The binder covers a mostly helical patch on S-adenosylmethionine decarboxylase proenzyme from Verrucomicrobiota, where nonpolar side chains lie among arginines and glutamates. It is a nanobody (VHH), and both chains are numbered sequentially as shown.

Target: MKTLGYHTLIELCGCDPERLKRVRDVRRWMLEAARLANGTVVRAVFHGFSPWGVSGVVVIAESHLTIHTWPEHGYAAVDVFSCSARLKQAAVREYLRAALGARRVTSLRLRRGPTDDAGPVRVPGPGSPKKPRRGTPRG

Starting binder: EVKLVESGGGLVQPGGSLRLSCAASGSISSLAAVGWYRQTPGKQRDLVADILRGGNTYYGDSVKGRFTISRDNTKNTVYLQMNSLKPEDTAVYYCYGLDLSAGIYWGQGTQVTVSS

Predicted complex (target, then binder):
């Protein structure tokens, strides 16, 4: 099955809250994650919220990475979108897990860019396995 | 700066065991993570296992239940006990350490070969 790209949604849970607060730190680690994934950084924009929390985007030659942090919940939402097989999307997840001190990481990979054979974007439900005859999802 | 040196690799039969050691030239207790990646020729490095500063451990799906990571902060050493080895475990194993300011330190690698 051919698709234009993949969008990986990453849940980083149980993170060290202190590592989620400051723009400088989060920006540094997001840029490093992009490099480790074999991305060529084009531009990055990050914003710090009051009293804390960070939202940011790293534009790479083939796509982008984003993050939004909730220090009060020890949680960060990350996404990685790429149309290039050269981008190591798993490296982003693995690096940020360690850098943010996440005790649990889960991810969901979505196909983007429907073609003649591509269906609409779907979000599998919790606990849904790979597609059996009845389409039971895996979580 | 931290230098990482692996040892304990070698040739082993399927079903066998090996224990890898990684000696650090500096303190590992301050690193955000310490652990092991592995790489087969022509492929990307894959995370095998690591320990975060707070003690939380992570194992890749293909090694979970067979490998055990541990560390000794007083000896600045990280260990990977590898049991029930399979030919698919054949790779160069790299020690790594994550410093939140300086980035990732890599060892030079040690070869593990699982073959009859």
């Amino acid at each position: 099955m051919k698709t234009l790209g993949y969008h990986t949604l990453i849940e980083l849970c149980g993170c060290d809250p202190e590592r989620l607060k400051r723009v400088r730190d989060v920006r540094r680690w997001m840029l490093e994650a992009a490099r480790l994934a074999n991305g060529t950084v084009v531009r990055a924009v990050f914003h710090g919220f009051s009293p804390w929390g960070v939202s940011g985007v790293v534009v790479i030659a083939e796509s982008h990475l984003t993050i939004h942090t909730w220090p009060e919940h020890g949680y960060a939402a990350v996404d990685v979108f790429s149309c290039s097989a050269r981008l190591k999307q798993a490296a982003v997840r693995e690096y940020l897990r360690a850098a943010l001190g996440a005790r649990r990481v889960t991810s969901l990979r979505l196909r983007r860019g429907p073609t003649d054979d591509a269906g609409p974007v779907r979000v599998p439900g919790p606990g849904s396995p790979k597609k059996p005859r009845r389409g039971t999802p895996r979580g | 700066e931290v230098k990482l040196v692996e040892s304990g690799g070698g040739l082993v039969q399927p079903g066998g065991s090996l224990r890898l050691s990684c000696a650090a030239s500096g303190s590992i207790s301050s690193l955000a993570a310490v652990g092991w990646y592995r790489q087969t020729p022509g492929k990307q490095r894959d995370l095998v296992a690591d320990i975060l500063r707070g003690g939380n451990t992570y194992y890749g799906d293909s090694v979970k239940g067979r490998f055990t990571i541990s560390r000794d902060n007083t000896k600045n050493t990280v260990y990977l006990q590898m049991n029930s080895l399979k030919p698919e475990d054949t790779a160069v194993y790299y020690c790594y350490g994550l410093d939140l300011s300086a980035g990732i330190y890599w060892g030079q690698g040690t070869q593990v070969t699982v073959s009859s």

Every structure here is computed, and every verdict on binding comes from a prediction, not a measurement. Each trial mutates the best binder so far, called the template, and is compared with it. Mutations always name binder residues, and the residues they touch belong to the target.

## Trial 1: CDR1

Binder A33 only grazes target A98. What does A33N do?

Result: The modelled interaction gets weaker, and the starting design remains the template. N33 hydrogen-bonds to target R19 and the backbone of A98, but binder L52 loses its packing on A98 and binder N56 its hydrogen bond to R103. These losses may outweigh the gains in this pose.

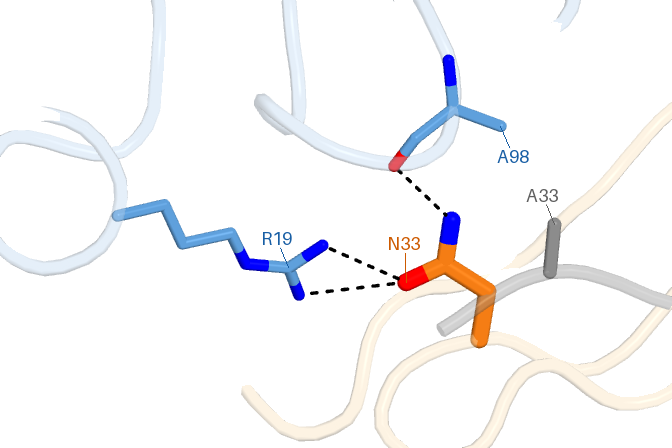
A33N beside target R19 and A98, with the old side chain gray, the new one orange and target residues blue. Each close-up shows one of several predicted models, with close polar atoms joined by dashes; the description keeps to bonds found in a majority of the models.

## Trial 2: CDR2 and CDR3

Binder L52 rests on target A98 and G101, R53 sits near the like-charged R19, Y96 brushes R97 and A98, and L98 lies against Y95, A98 and A99. What follows from L52Y, R53M, Y96H and L98W?

Result: The modelled interaction is far weaker, and all four are dropped. No reliable pose emerges. Large rings replacing two leucines may crowd the interface, though no mutation is tested alone.

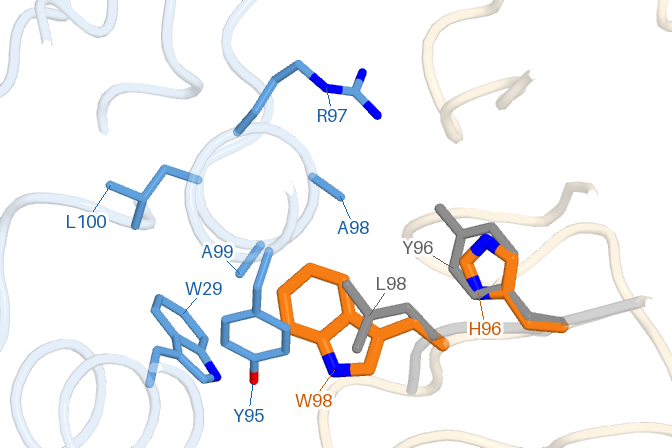
L98W and Y96H in the template's pose, near target W29, Y95, R97, A98 and A99.

## Trial 3: CDR3

Binder L100 nestles against target R19, W29 and A99, with a backbone hydrogen bond to W29. How does L100F fare?

Result: A much weaker modelled interaction leaves the template unchanged. The binder cannot be placed with confidence, so contacts offer no explanation. Perhaps the rigid ring does not fit the starting arrangement.

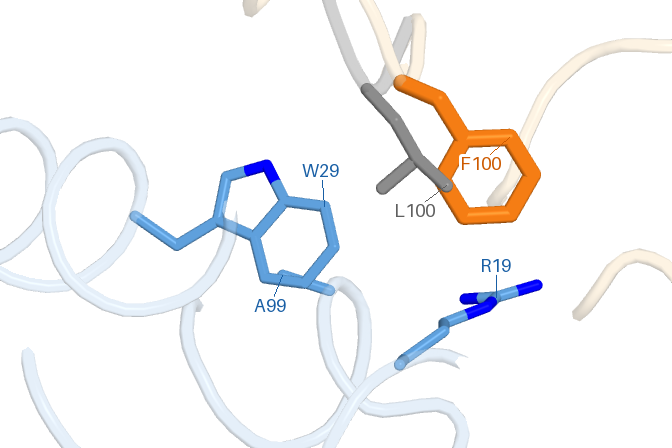
L100F in the template's pose, beside target R19, W29 and A99.

## Trial 4: All three loops

Binder A33 grazes target A98, Y58 leans on R97, S101 skims R28, and A102 has no lasting partner. What happens with A33N, Y58P, S101R and A102V?

Result: The modelled interaction gets stronger, and this variant becomes the template. The pose shifts. N33 bonds to target R19 and the A98 backbone, P58 rests on R103, R101 brushes E32 and R35, and the V102 backbone bonds to R35.

Binder Y37 and L47 now engage target R97, and the A32 backbone bonds to R19, while binder Q44, L47 and L52 lose their packing on K88, E94 and A98, respectively. Since A33N alone was unfavorable, the gain probably depends on its companions and the shifted pose.

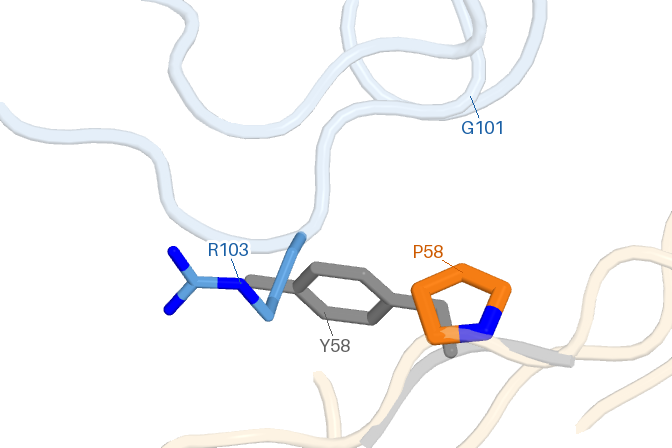
Y58P near target G101 and R103, with the old binder laid onto the new pose.

## Trial 5: CDR1 and CDR3

Binder A32 bonds through its backbone to target R19, and L100 lies on W29 and A99 with a backbone bond to Y95. G103 skims L36 and Y95, and I104 rests on E94. What do A32E, L100M, G103I and I104L bring?

Result: The modelled interaction weakens, so none is kept. E32 of the binder adds a salt bridge to target R19, I103 grazes target E32, and L104 rests on Y95. Binder R45 and W106 pick up E94. However, M100 merely brushes R28, and binder L98 leaves target A98. The new charge pairs apparently cannot repay the lost nonpolar packing.

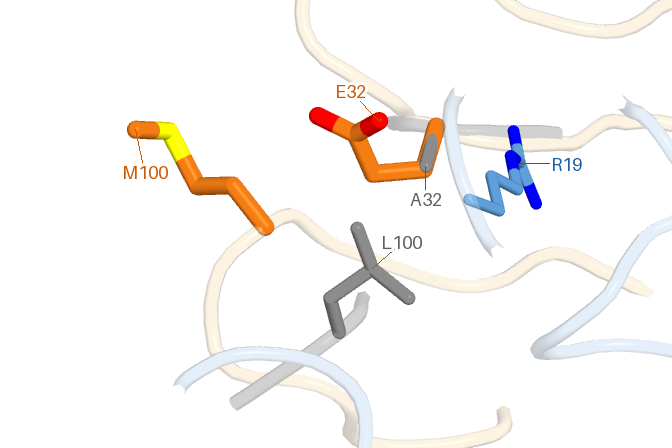
L100M and A32E with target R19, the old binder laid onto the new pose.

## Trial 6: CDR2 and CDR3

Binder D50 forms a salt bridge with target R97, Y59 skims R103, R101 brushes E32 and R35, and V102 has a backbone bond to R35. How do D50Q, Y59A, R101K and V102I change things?

Result: Far weaker is the verdict on the modelled interaction, and the template stands. No dependable pose is found. Neutral glutamine cannot form the salt bridge to R97, making D50Q a plausible but unproven cause.

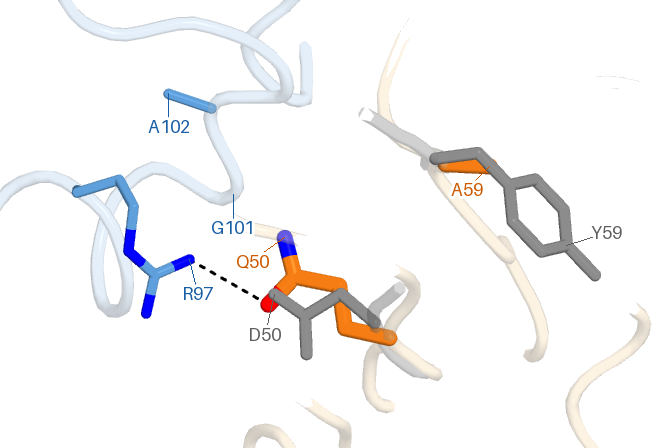
D50Q and Y59A near target R97, G101 and A102.

## Trial 7: Positions 33 and 101

Binder N33 hydrogen-bonds to target R19 and the A98 backbone, while R101 lightly touches E32 and R35. What comes of N33A with R101D?

Result: The modelled interaction becomes much weaker, and both are discarded. The pose is uncertain. Alanine cannot make the side-chain bonds of N33, and aspartate may be repelled by target E32; either could contribute.

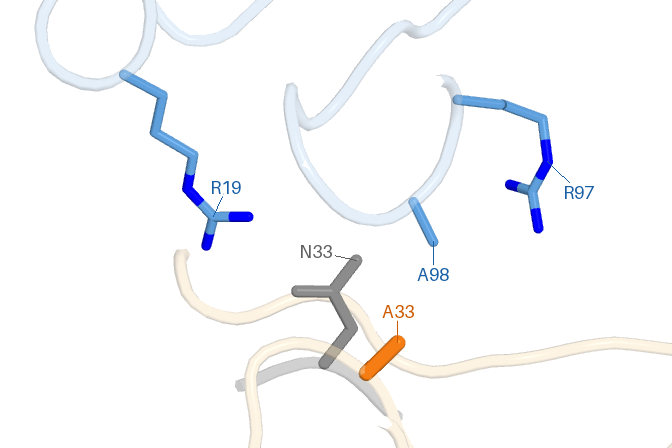
N33A beside target R19, R97 and A98.

## Trial 8: All three loops

Binder N33 bonds to target R19 and A98, L52 lies against D16, R19 and G101, R53 grazes R19, and the V102 backbone bonds to R35. What about N33A, L52S, R53S and V102A?

Result: The template stays, because the modelled interaction is far weaker. In a shifted pose, S52 bonds to target R97 and rests on A98, and S53 bonds to R19. Binder A33 only skims A98, and A102 has no lasting contact. Binder A32 loses R19, while Y37 and L47 lose R97. The smaller side chains seem unable to hold the template's arrangement.

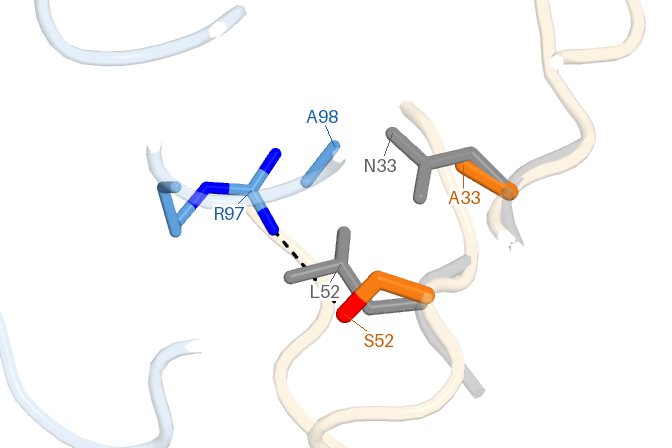
L52S and N33A near target R97 and A98, with the old binder laid onto the new pose.

## Trial 9: Position 100

In the current template, binder L100 rests on target W29 and A99, and its backbone bonds to Y95. What does L100F do here?

Result: The modelled interaction strengthens, and F100 is carried forward. Its partners are the same as leucine's, so the contacts alone do not explain the gain. A broad ring may cover W29 and A99 more fully. The same mutation did badly in trial 3, suggesting that it needs the pose reached in trial 4.

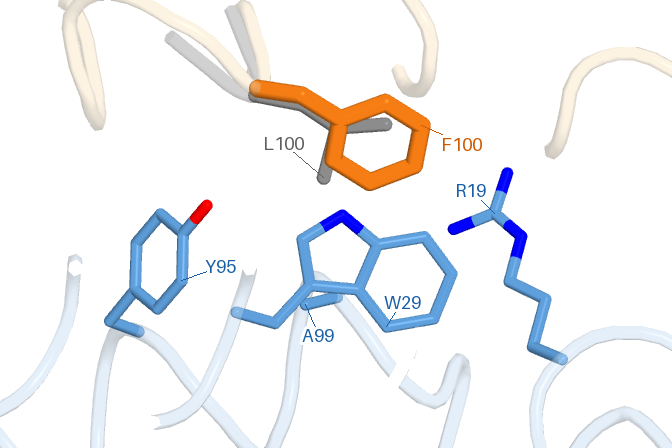
L100F beside target R19, W29, Y95 and A99.

## Trial 10: Positions 33 and 102

Binder N33 bonds to target R19 and A98, and V102 now just brushes E32, R35 and L36. How does N33A fare alongside V102F?

Result: The pair makes the modelled interaction much weaker and is set aside. With no trustworthy pose, lost hydrogen bonds at binder position 33 cannot be separated from possible crowding at 102.

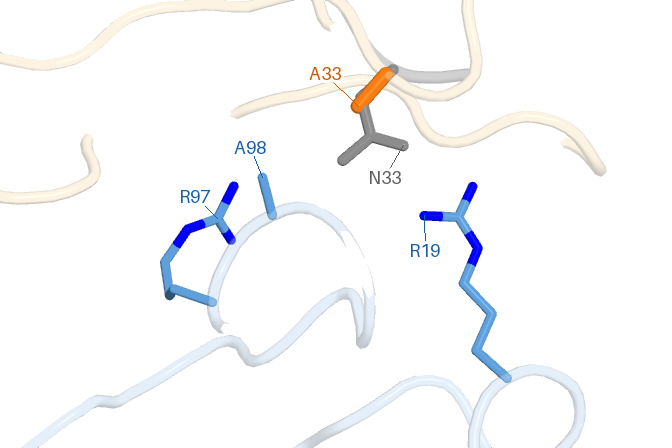
N33A in the template's pose, near target R19, R97 and A98.

## Trial 11: Positions 58 and 98

Binder P58 sits against target R103, and L98 against Y95, A98 and A99. What is the effect of P58S and L98S?

Result: The modelled interaction turns far weaker, leaving the template as it is. No clear pose forms. A small, polar serine would cover the nonpolar helix face poorly, and losing proline may also loosen CDR2.

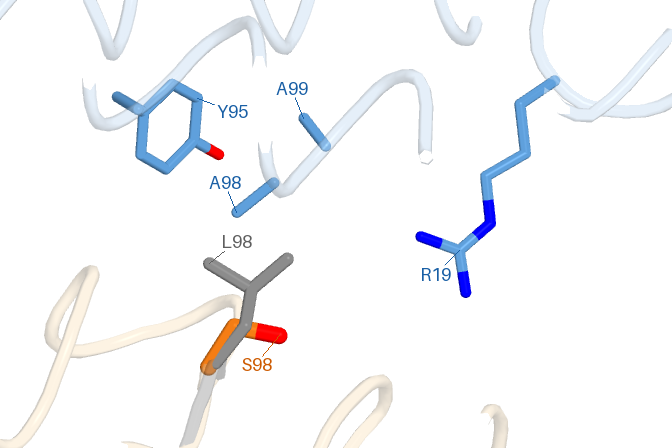
L98S in the template's pose, near target R19, Y95, A98 and A99.

## Trial 12: Positions 33 and 101

Binder N33 bonds to target R19 and A98, while R101 skims R28, E32 and R35. What do N33L and R101K produce?

Result: Neither is kept, as the modelled interaction gets much weaker. The binder sits differently, with L33 on target E94 and A98 and the K101 backbone bonded to K88. Leucine is close to asparagine in size but lacks its polar amide, which suggests that filling the space is not enough. R101K may share the responsibility.

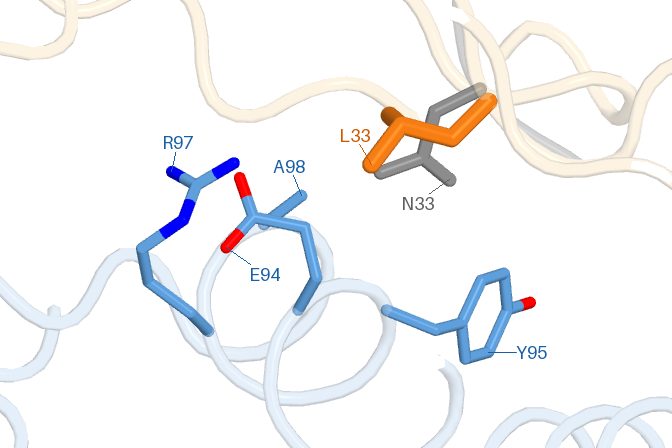
N33L near target E94, Y95, R97 and A98, with the old binder laid onto the new pose.

## Trial 13: Positions 34 and 53

Binder V34 makes no lasting contact with the target, and R53 grazes target R19. What follows from V34M and R53D?

Result: A stronger modelled interaction makes this the new template. D53 forms a salt bridge with target R19, and binder F100 now rests on R19 too. M34 stays out of contact. Replacing a like charge with an opposite one is the likely reason, although an indirect effect of V34M cannot be excluded.

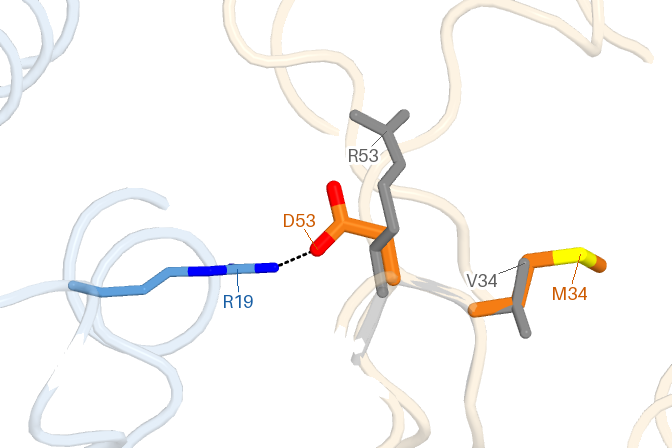
R53D and V34M with target R19.

## Trial 14: Positions 33 and 56

Binder N33 bonds to target R19 and A98, and N56 lightly touches D16. How do N33W and N56D fare?

Result: The modelled interaction is much weaker, and the template holds. The pose is unresolved. Tryptophan may be too bulky for the asparagine's site, and D56 would put a negative charge near target D16.

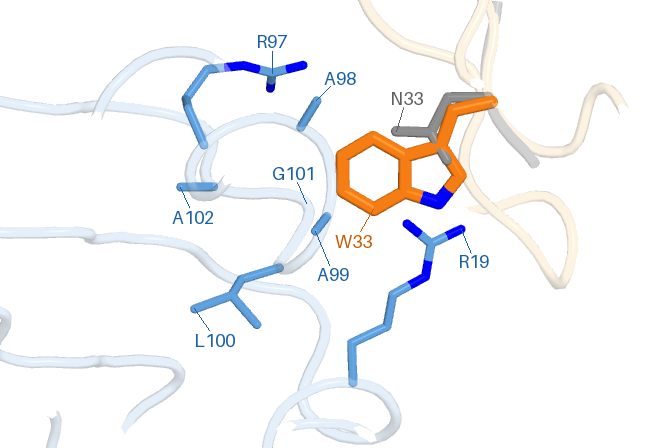
N33W in the template's pose, near target R19 and residues R97 to A102.

## Trial 15: Positions 33 and 100

Binder N33 bonds to target R19 and A98, and F100 lies against R19, W29 and A99 with a backbone bond to Y95. What happens with N33A and F100L?

Result: Both are rejected after the modelled interaction becomes far weaker. No convincing pose remains. Removing the amide and the ring together probably undermines the hold around target R19.

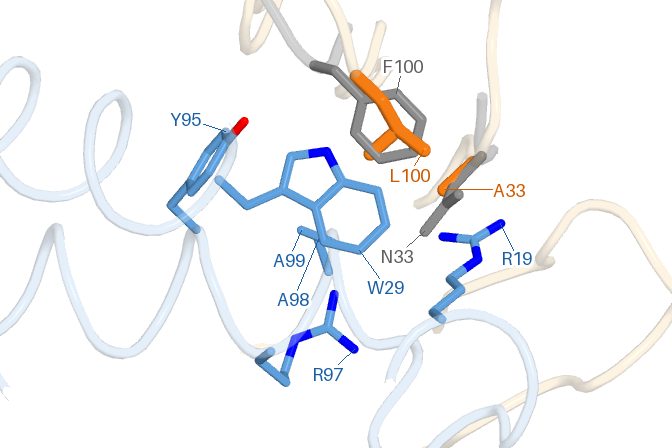
F100L and N33A near target R19, W29, Y95, R97, A98 and A99.

## What this target wants

The best design overall comes from trial 13. It carries A33N, V34M, R53D, Y58P, L100F, S101R and A102V, and its modelled interaction is far stronger than the start's, with a confidently predicted interface.

Final binder: EVKLVESGGGLVQPGGSLRLSCAASGSISSLANMGWYRQTPGKQRDLVADILDGGNTPYGDSVKGRFTISRDNTKNTVYLQMNSLKPEDTAVYYCYGLDFRVGIYWGQGTQVTVSS

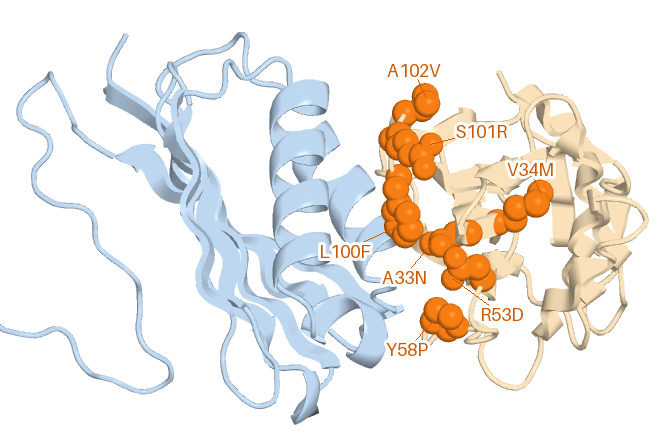
The final complex, with the target pale blue, the binder pale orange and side chains that differ from the start as orange spheres.

The predictions favor acidic and hydrogen-bonding partners for the target's arginines. Target R19 takes a salt bridge from binder D53 and hydrogen bonds from N33 and the A32 backbone. Target R97 pairs with binder D50 and bonds to Y37 and Y96. In the binder's framework, D61 pairs with target R103 and R104, and Q44 bonds to R93.

They also favor well-fitted nonpolar side chains: binder L98 on target Y95, A98 and A99, and, in the final pose, F100 on R19, W29 and A99. Around these, binder L52 covers target D16, R19 and G101, L47 and P58 meet R103, and I104 and W106 rest on E94.

The predictions disfavor variants that replace N33 once this pose is established, neutralize D50, swap L52 or L98 for serine or a large ring, or trade nonpolar packing for extra salt bridges. These warnings all come from combined mutations, so individual blame is uncertain. Context matters too: N33 and F100 each weaken the modelled interaction when added alone to the starting design, yet both belong to the best one.